# Tuning a nanobody against a DUF4286 protein

The target is a DUF4286 domain-containing protein from Sphingobacteriaceae.

Target sequence: MLLFNVTVIVEEASAADWLSWMKEVHIPQLMETESFVSHRLLKIVDSPNEGVSYCVQFIAESEEKHQSFLALHEKQFIADIYAKYPNKLVVFSTLMEFVA

Starting nanobody, numbered sequentially along its chain: QVQLVETGGGLVQPGGSLRLSCTASGFSFSQVYIRWVRQAPGKGLEWLSGISLRYDRTTYADSVKGRFTISRDNAKNTLYLQMNSLQPDDTAVYFCAAIVEYVDSDSLEITLKDYWGQGTQVTVSS

Computed backbone of the complex, before any changes:
């Protein structure tokens, strides 16, 4: 199984609105692609940077499902975040594999 | 260890141009957010421009948009700031700073680190 982690550092003034939109709109839309079986949303405590730092972690069953997501959906998923919050956030992504 | 080293500062006349360089080591350039920040005498830090390398996103503060251009050379791990039409108000120490994400695959913990260079002085004066 694979974990796709998306870290977002968002300007404090926009953080509540961004969080609400992610939870109620953007994450549900991504889950409807069936690329992932589950997700979780976390706040990074004590980050050294300005802004508020969050992680959204998505669990994919297989490398094939994740590669399909990269080909079809990731670019638009990230682009929509930046388009809705121009100059208000920065996004990182990391793919991880569960160590059995 | 992460290191950022700024070069290219100096004395320039009003209307002139300078190109600052930030050479990075100790991390992969593809997994970072790098930005230029300046501090004018007696003032706080002012964010100028940033680049998210994985998503090819560049952003600029309104105060420098159209005059400053951020760019990169991934093969050299170097970020550039081209500064045109410089004015006395642009006099400051210019810093390169990088937010790096670290992931512990065993615990799935995410750690953010914010690294700063030592800064390079830019003086715009007749």
């Amino acid at each position: 199984m694979l974990l796709f982690n998306v870290t977002v550092i968002v300007e404090e003034a926009s953080a509540a609105d961004w969080l609400s939109w992610m939870k109620e709109v953007h994450i549900p839309q991504l889950m409807e692609t069936e690329s992932f079986v589950s997700h979780r949303l976390l706040k990074i405590v004590d980050s050294p940077n300005e802004g508020v730092s969050y992680c959204v972690q998505f669990i994919a069953e297989s490398e094939e499902k994740h590669q399909s997501f990269l080909a079809l959906h990731e670019k638009q998923f990230i682009a929509d975040i930046y388009a809705k919050y121009p100059n208000k956030l920065v996004v990182f992504s990391t793919l991880m594999e569960f160590v059995a | 260890q992460v290191q950022l080293v700024e070069t290219g500062g100096g004395l320039v006349q009003p209307g002139g141009s300078l190109r600052l360089s930030c050479t990075a080591s100790g991390f992969s350039f593809s997994q970072v957010y790098i930005r230029w920040v300046r501090q004018a005498p007696g003032k706080g830090l002012e964010w100028l421009s940033g680049i998210s390398l994985r998503y090819d996103r560049t952003t600029y503060a309104d105060s420098v948009k159209g005059r400053f251009t951020i760019s990169r050379d991934n093969a050299k791990n170097t970020l550039y700031l081209q500064m045109n039409s410089l004015q006395p108000d642009d006099t400051a120490v210019y810093f390169c700073a990088a937010i790096v994400e670290y992931v512990d695959s065993d615990s799935l913990e995410i750690t953010l680190k914010d690294y700063w260079g030592q800064g390079t002085q830019v003086t715009v004066s007749s």

All structures and outcomes here are computed predictions, and none has been confirmed by experiment.

## R57->F

Is a colleague right to expect R57->F to bind more poorly than the starting design, our first baseline? No, predicted binding is comparable. In the binder's CDR2, arginine rests against target Y82. Phenylalanine keeps that contact and reaches target A79 too, but the added nonpolar contact brings no clear benefit, so R57 stays.

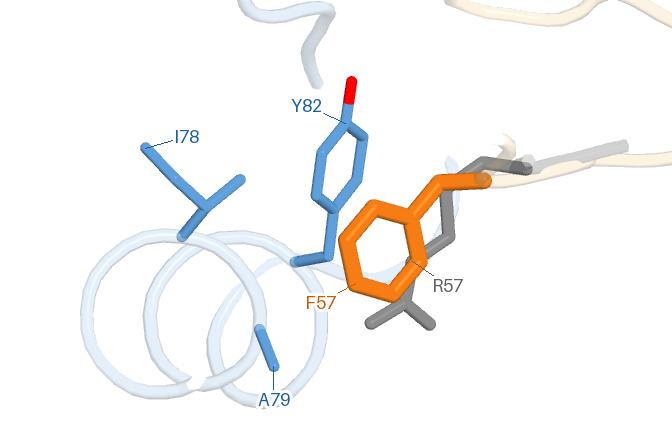
R57->F beside target I78, A79 and Y82, with the old side chain gray, the new one orange and target residues blue. Only one of the repeated predictions is pictured each time, with dashes for its possible hydrogen bonds; the description keeps to bonds found in a majority of the models.

## L112->V

Does L112->V strengthen the binder's hold? No, predicted binding gets weaker. This CDR3 leucine lies against target I9 and I44, while the shorter valine meets target P48 instead. Leucine's reach to those hydrophobic isoleucines probably matters, and it is retained.

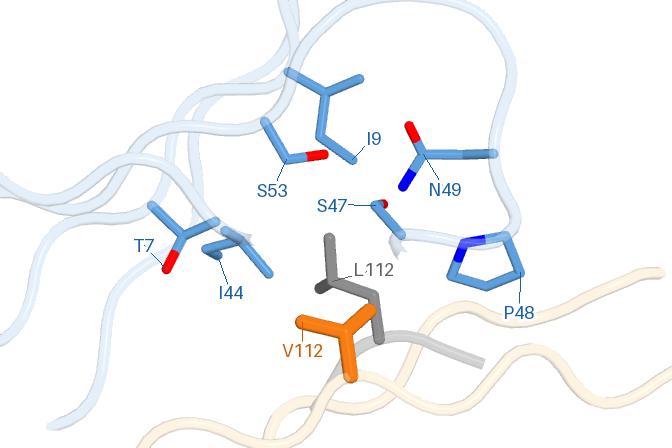
L112->V with target I9, I44 and P48.

## E101->L

Would you call E101->L affinity-enhancing, affinity-reducing or affinity-neutral? Neutral, by prediction. The CDR3 glutamate hydrogen-bonds to target T7 and T94 and touches F92, whereas leucine simply leans on T7. Sparing the cost of burying a charge may offset the lost bonds. The baseline is unchanged.

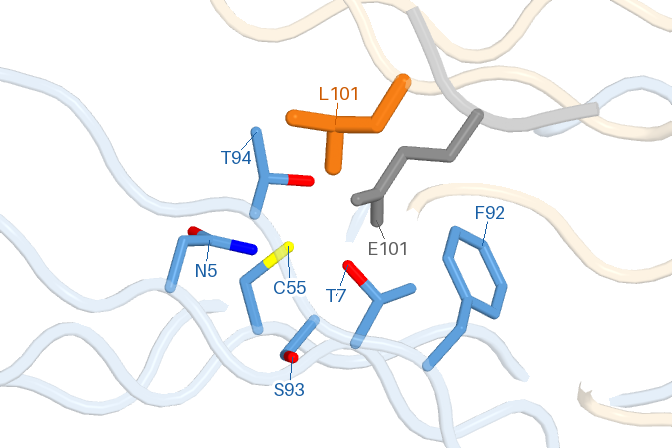
E101->L facing target T7, F92 and T94.

## L112->H

Is the L112->H variant a stronger or weaker binder than the baseline? Weaker, as modelled, so leucine stays. Histidine touches target I44 and P48 but misses I9, and binder I99 loses its own contacts with target I9 and F92. A flat, polar ring seems a poor match for this hydrophobic patch.

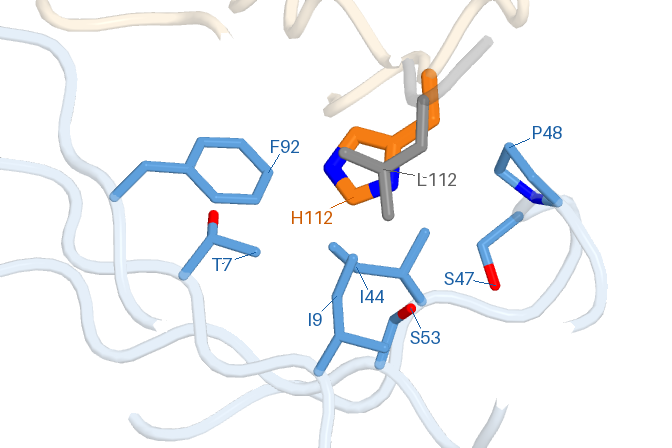
L112->H among target I9, I44, P48 and F92.

## Y33->L

Is the Y33->L variant a stronger binder? No, it is predicted to be weaker and is dropped. In CDR1, leucine meets target V90 and F92 just as tyrosine does, but binder I99 loses target F92 and binder L112 loses target I9. The broad ring may help seat these CDR3 residues.

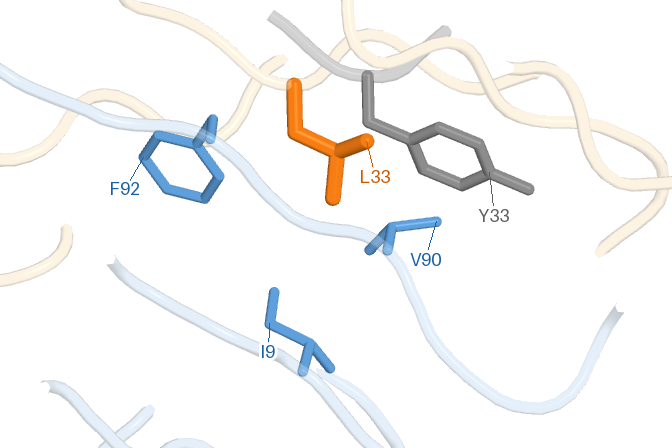
Y33->L near target I9, V90 and F92.

## L112->T

A colleague suspects that L112->T binds more poorly than the baseline; do you agree? The prediction sides with the colleague. Threonine hydrogen-bonds to target N49 but gives up I9 and I44. That polar bond apparently cannot repay the lost hydrophobic packing, and L112 remains.

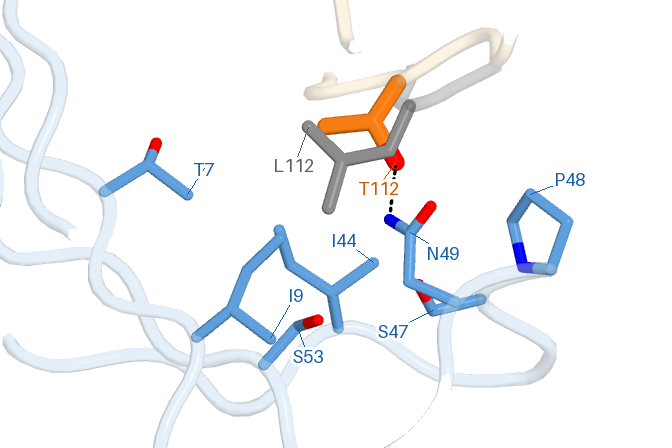
L112->T with target I9, I44 and N49.

## L112->K

Does L112->K tighten the grip on the target? No, predicted binding gets far weaker, and the swap is discarded. The variant cannot be placed reliably, so its contacts are unknown. A plausible cause is the cost of putting a charge where leucine meets target I9 and I44.

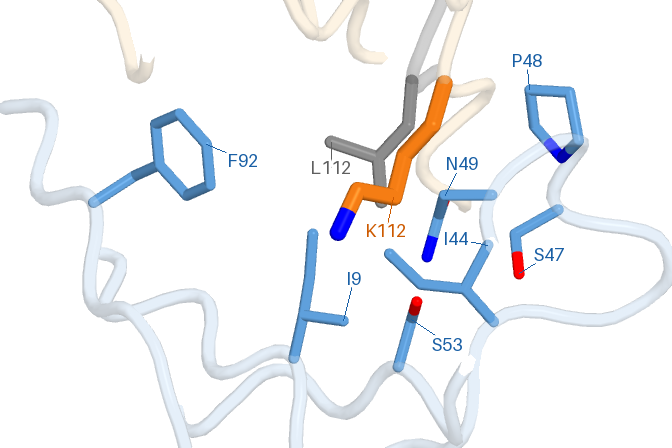
L112->K laid onto the baseline's pose, near target I9, I44 and P48.

## Y33->P

Does Y33->P enhance affinity, reduce it or leave it alone? It reduces predicted affinity, so tyrosine stays. Proline still touches target V90 and F92, but binder V103 parts from target T94 and binder L112 from target I9. Its smaller surface and constrained backbone may alter how the loops settle.

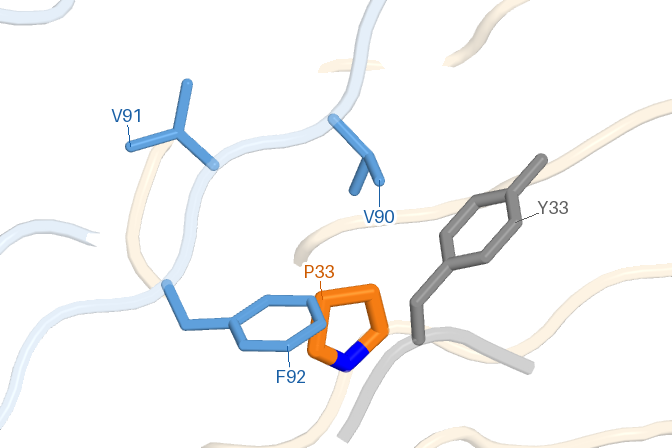
Y33->P beside target V90, V91 and F92.

## Y33->D

Is Y33->D stronger or weaker than the baseline? Far weaker in the prediction, with no trustworthy bound arrangement to inspect. A short, charged aspartate probably suits target V90 and F92 even less than the nonpolar replacements do. The binder keeps Y33.

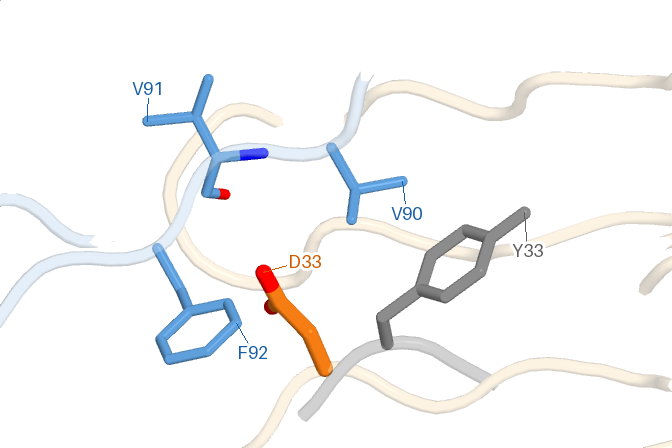
Y33->D with target V90, V91 and F92.

## S52->T/R54->I/R57->Y

Does S52->T/R54->I/R57->Y make a stronger binder? No, it is predicted to bind about as well, and none of these CDR2 swaps is kept. Threonine, like serine, only grazes target Y82, V90 and V91, and tyrosine takes over R57's contact with target Y82. Isoleucine trades R54's salt bridge to target E74 and hydrogen bond to target S93 for packing against S93. The salt bridge therefore looks dispensable, though the other swaps could be compensating.

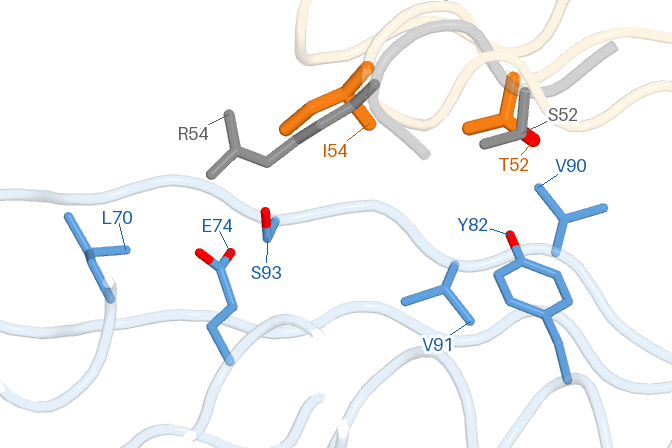
S52->T and R54->I near target E74, Y82, V91 and S93.

## Y55->H

Is it true, as a colleague thinks, that Y55->H binds more poorly? No, it is predicted to bind more strongly and becomes the baseline. In CDR2, histidine preserves tyrosine's packing against target I78, Y82 and V91 and its hydrogen bond to S93. It loses the bond to target E74 but touches F92 and bonds to the backbone of V91. The smaller ring may fit more snugly against this strand.

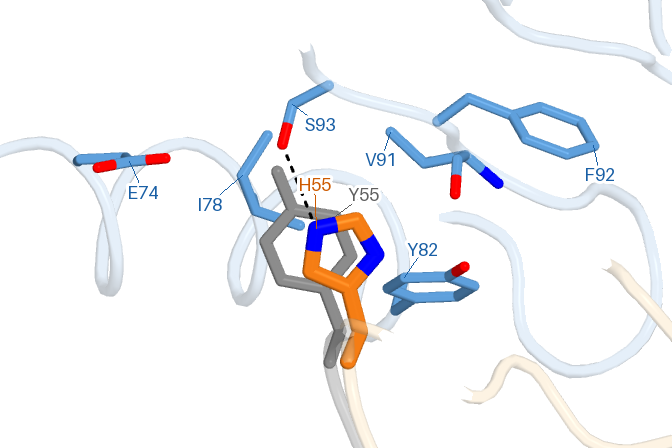
Y55->H among target E74, I78, Y82, V91, F92 and S93.

## H55->Y/L112->V/D114->S

Does H55->Y/L112->V/D114->S strengthen binding? No, predicted binding gets far weaker, and the baseline stands. Tyrosine loses histidine's contact with target F92 and its bond to the V91 backbone, while valine exchanges target I44 for P48. In CDR3, serine keeps aspartate's contact with target P48 and bonds to target E50, which also gains a salt bridge with binder R35. Earlier comparisons make the first two swaps likely contributors, but the blame cannot be apportioned here.

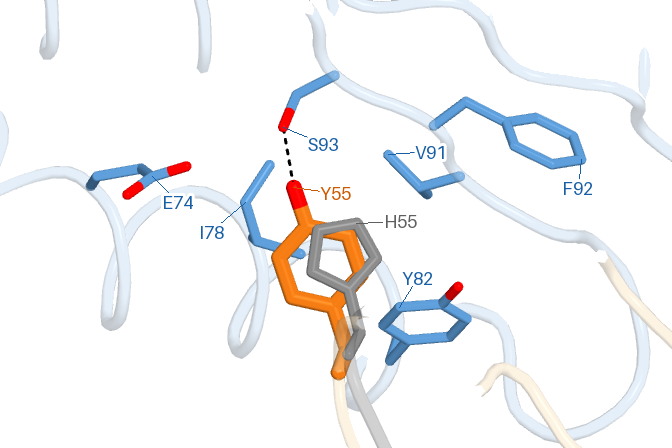
The H55->Y swap with target I78, Y82, V91, F92 and S93.

## E101->L alongside H55

With H55 in the binder, how would you categorise E101->L: enhancing, reducing or neutral? Affinity-reducing, by prediction, so glutamate stays. Leucine touches target N5 and T94 but cannot hydrogen-bond to T7 or T94, and binder H55 loses its hold on target V91. A previously neutral swap now costs something, perhaps because it unsettles the histidine.

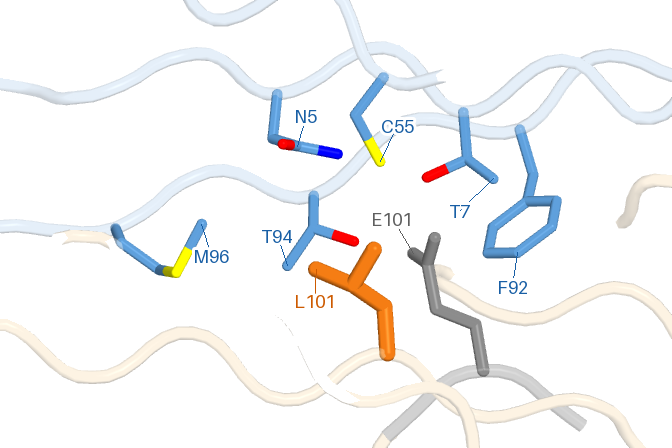
E101->L near target N5, T7, F92 and T94.

## H55->Y/I99->F/E101->L

Is H55->Y/I99->F/E101->L stronger or weaker than the baseline? Stronger, as computed, and all three swaps carry forward. Tyrosine gives up the bond to target V91's backbone and the Y82 contact but regains a bond to E74. In CDR3, phenylalanine meets target I9, N49 and F92, as isoleucine does, while leucine trades glutamate's hydrogen bonds for packing against target N5 and C55.

Only F99 distinguishes this design from the first, neutral E101->L variant. That points to phenylalanine as helpful in this setting, perhaps because it covers the same patch more fully.

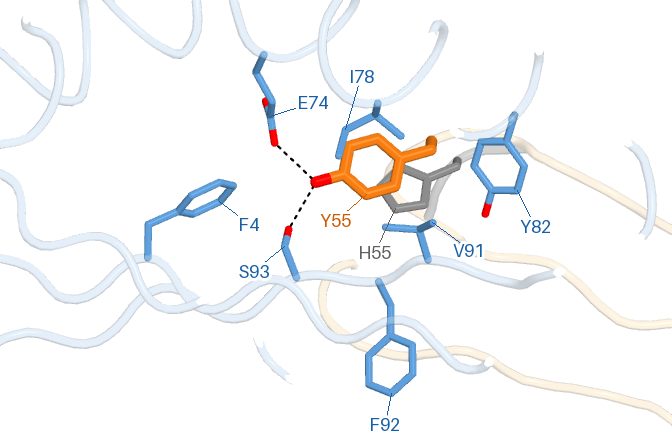
The H55->Y swap beside target E74, I78, V91, F92 and S93.

## Q31->N/I34->M/L53->A

Is the Q31->N/I34->M/L53->A variant a stronger binder? No, it is predicted to be far weaker and is set aside. In the baseline, Q31 of CDR1 touches target T94, while binder I34 and L53 make no consistent target contact. The swaps might disturb the shapes of CDR1 and CDR2, but the variant's placement is too uncertain to tell, and no single swap can be blamed.

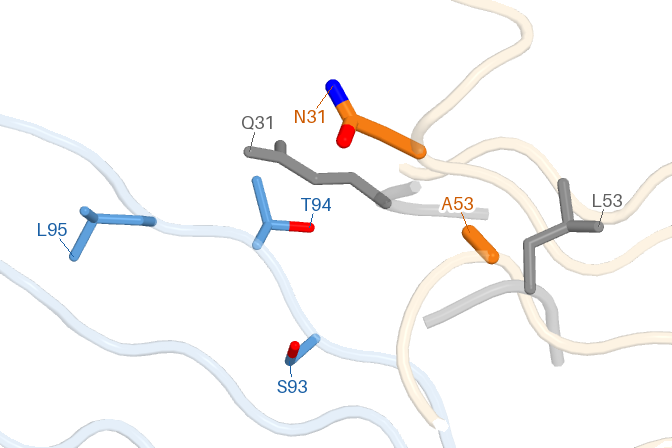
Q31->N and L53->A with target S93, T94 and L95.

## F99->K

Would you back a colleague who expects F99->K to bind more poorly? Yes, predicted binding is far weaker, so F99 stays. No dependable complex emerges, but lysine removes the aromatic surface facing target I9, N49 and F92, and its charge is probably unwelcome in this largely nonpolar spot.

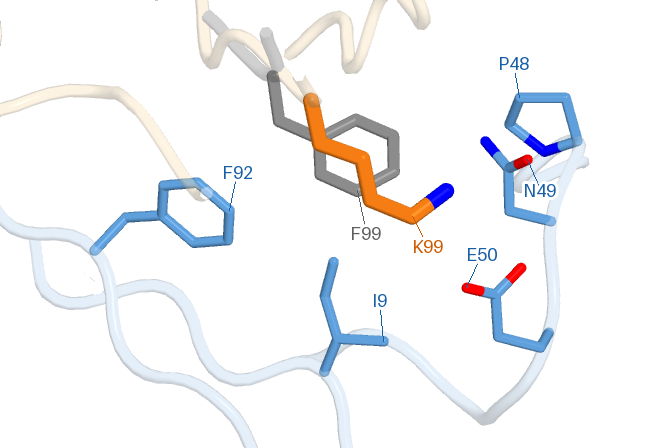
F99->K near target I9, N49 and F92.

## D114->S

Does D114->S alone improve the hold on the target? No, modelled binding gets weaker, and aspartate is retained. Both side chains touch target P48. Elsewhere, gains include a salt bridge from binder R35 to target E50, but binder Q31 leaves target T94, and binder S52 and Y55 lose hydrogen bonds to target V91 and E74, respectively. The cost may lie in that wider rearrangement.

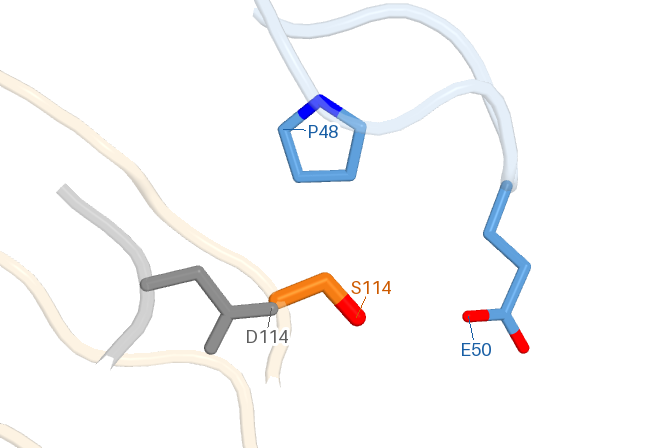
D114->S beside target P48 and E50.

## V32->A

Is V32->A affinity-enhancing, affinity-reducing or affinity-neutral? Enhancing, by prediction, and it joins the baseline. At this CDR1 position, valine and alanine both merely brush target F92, so the contacts do not explain the gain.

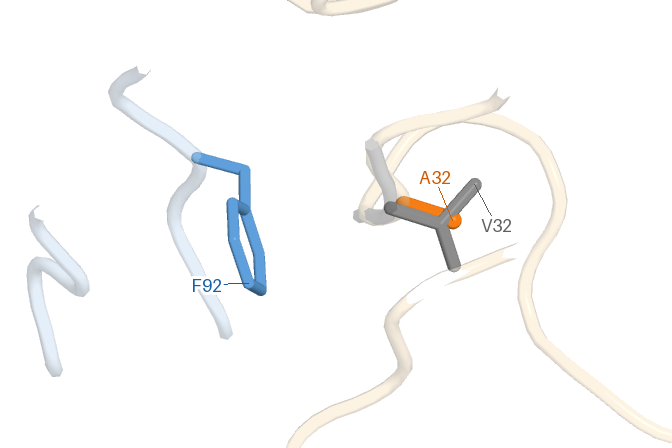
V32->A next to target F92.

## What the predictions favor

The best design carries V32->A/I99->F/E101->L and is predicted to bind far more strongly than the start, with a confidently modelled interface.

Its sequence: QVQLVETGGGLVQPGGSLRLSCTASGFSFSQAYIRWVRQAPGKGLEWLSGISLRYDRTTYADSVKGRFTISRDNAKNTLYLQMNSLQPDDTAVYFCAAFVLYVDSDSLEITLKDYWGQGTQVTVSS

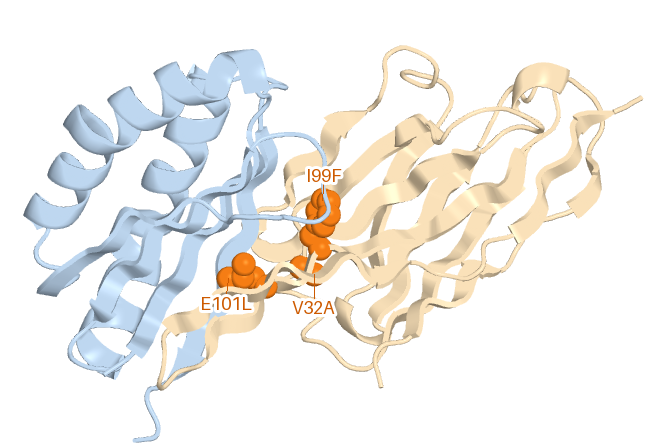
The whole final complex, with the target pale blue, the binder pale orange and side chains that differ from the start as orange spheres.

The predictions favor generous nonpolar coverage of the target's strands. On the binder, that means tyrosine at 33 against target V90 and F92, phenylalanine at 99 against target I9 and F92, and leucine at 112 reaching target I44. Binder V103, L108 and I110 extend this surface, though no swap tests them.

Binder position 55 suits a ring that can both pack and hydrogen-bond near target V91 and S93: histidine does better in the starting context, while tyrosine serves alongside F99 and L101. Leucine at 101 is acceptable only in some company. Alanine is favored over valine at 32 and aspartate over serine at 114, while 52, 54 and 57 tolerate the swaps tried.

The predictions argue most strongly against the charges tried at binder positions 33, 99 and 112, and against the combinations Q31->N/I34->M/L53->A and H55->Y/L112->V/D114->S. They also disfavor smaller side chains at 33 and shorter or more polar ones at 112, even when a new hydrogen bond comes with them.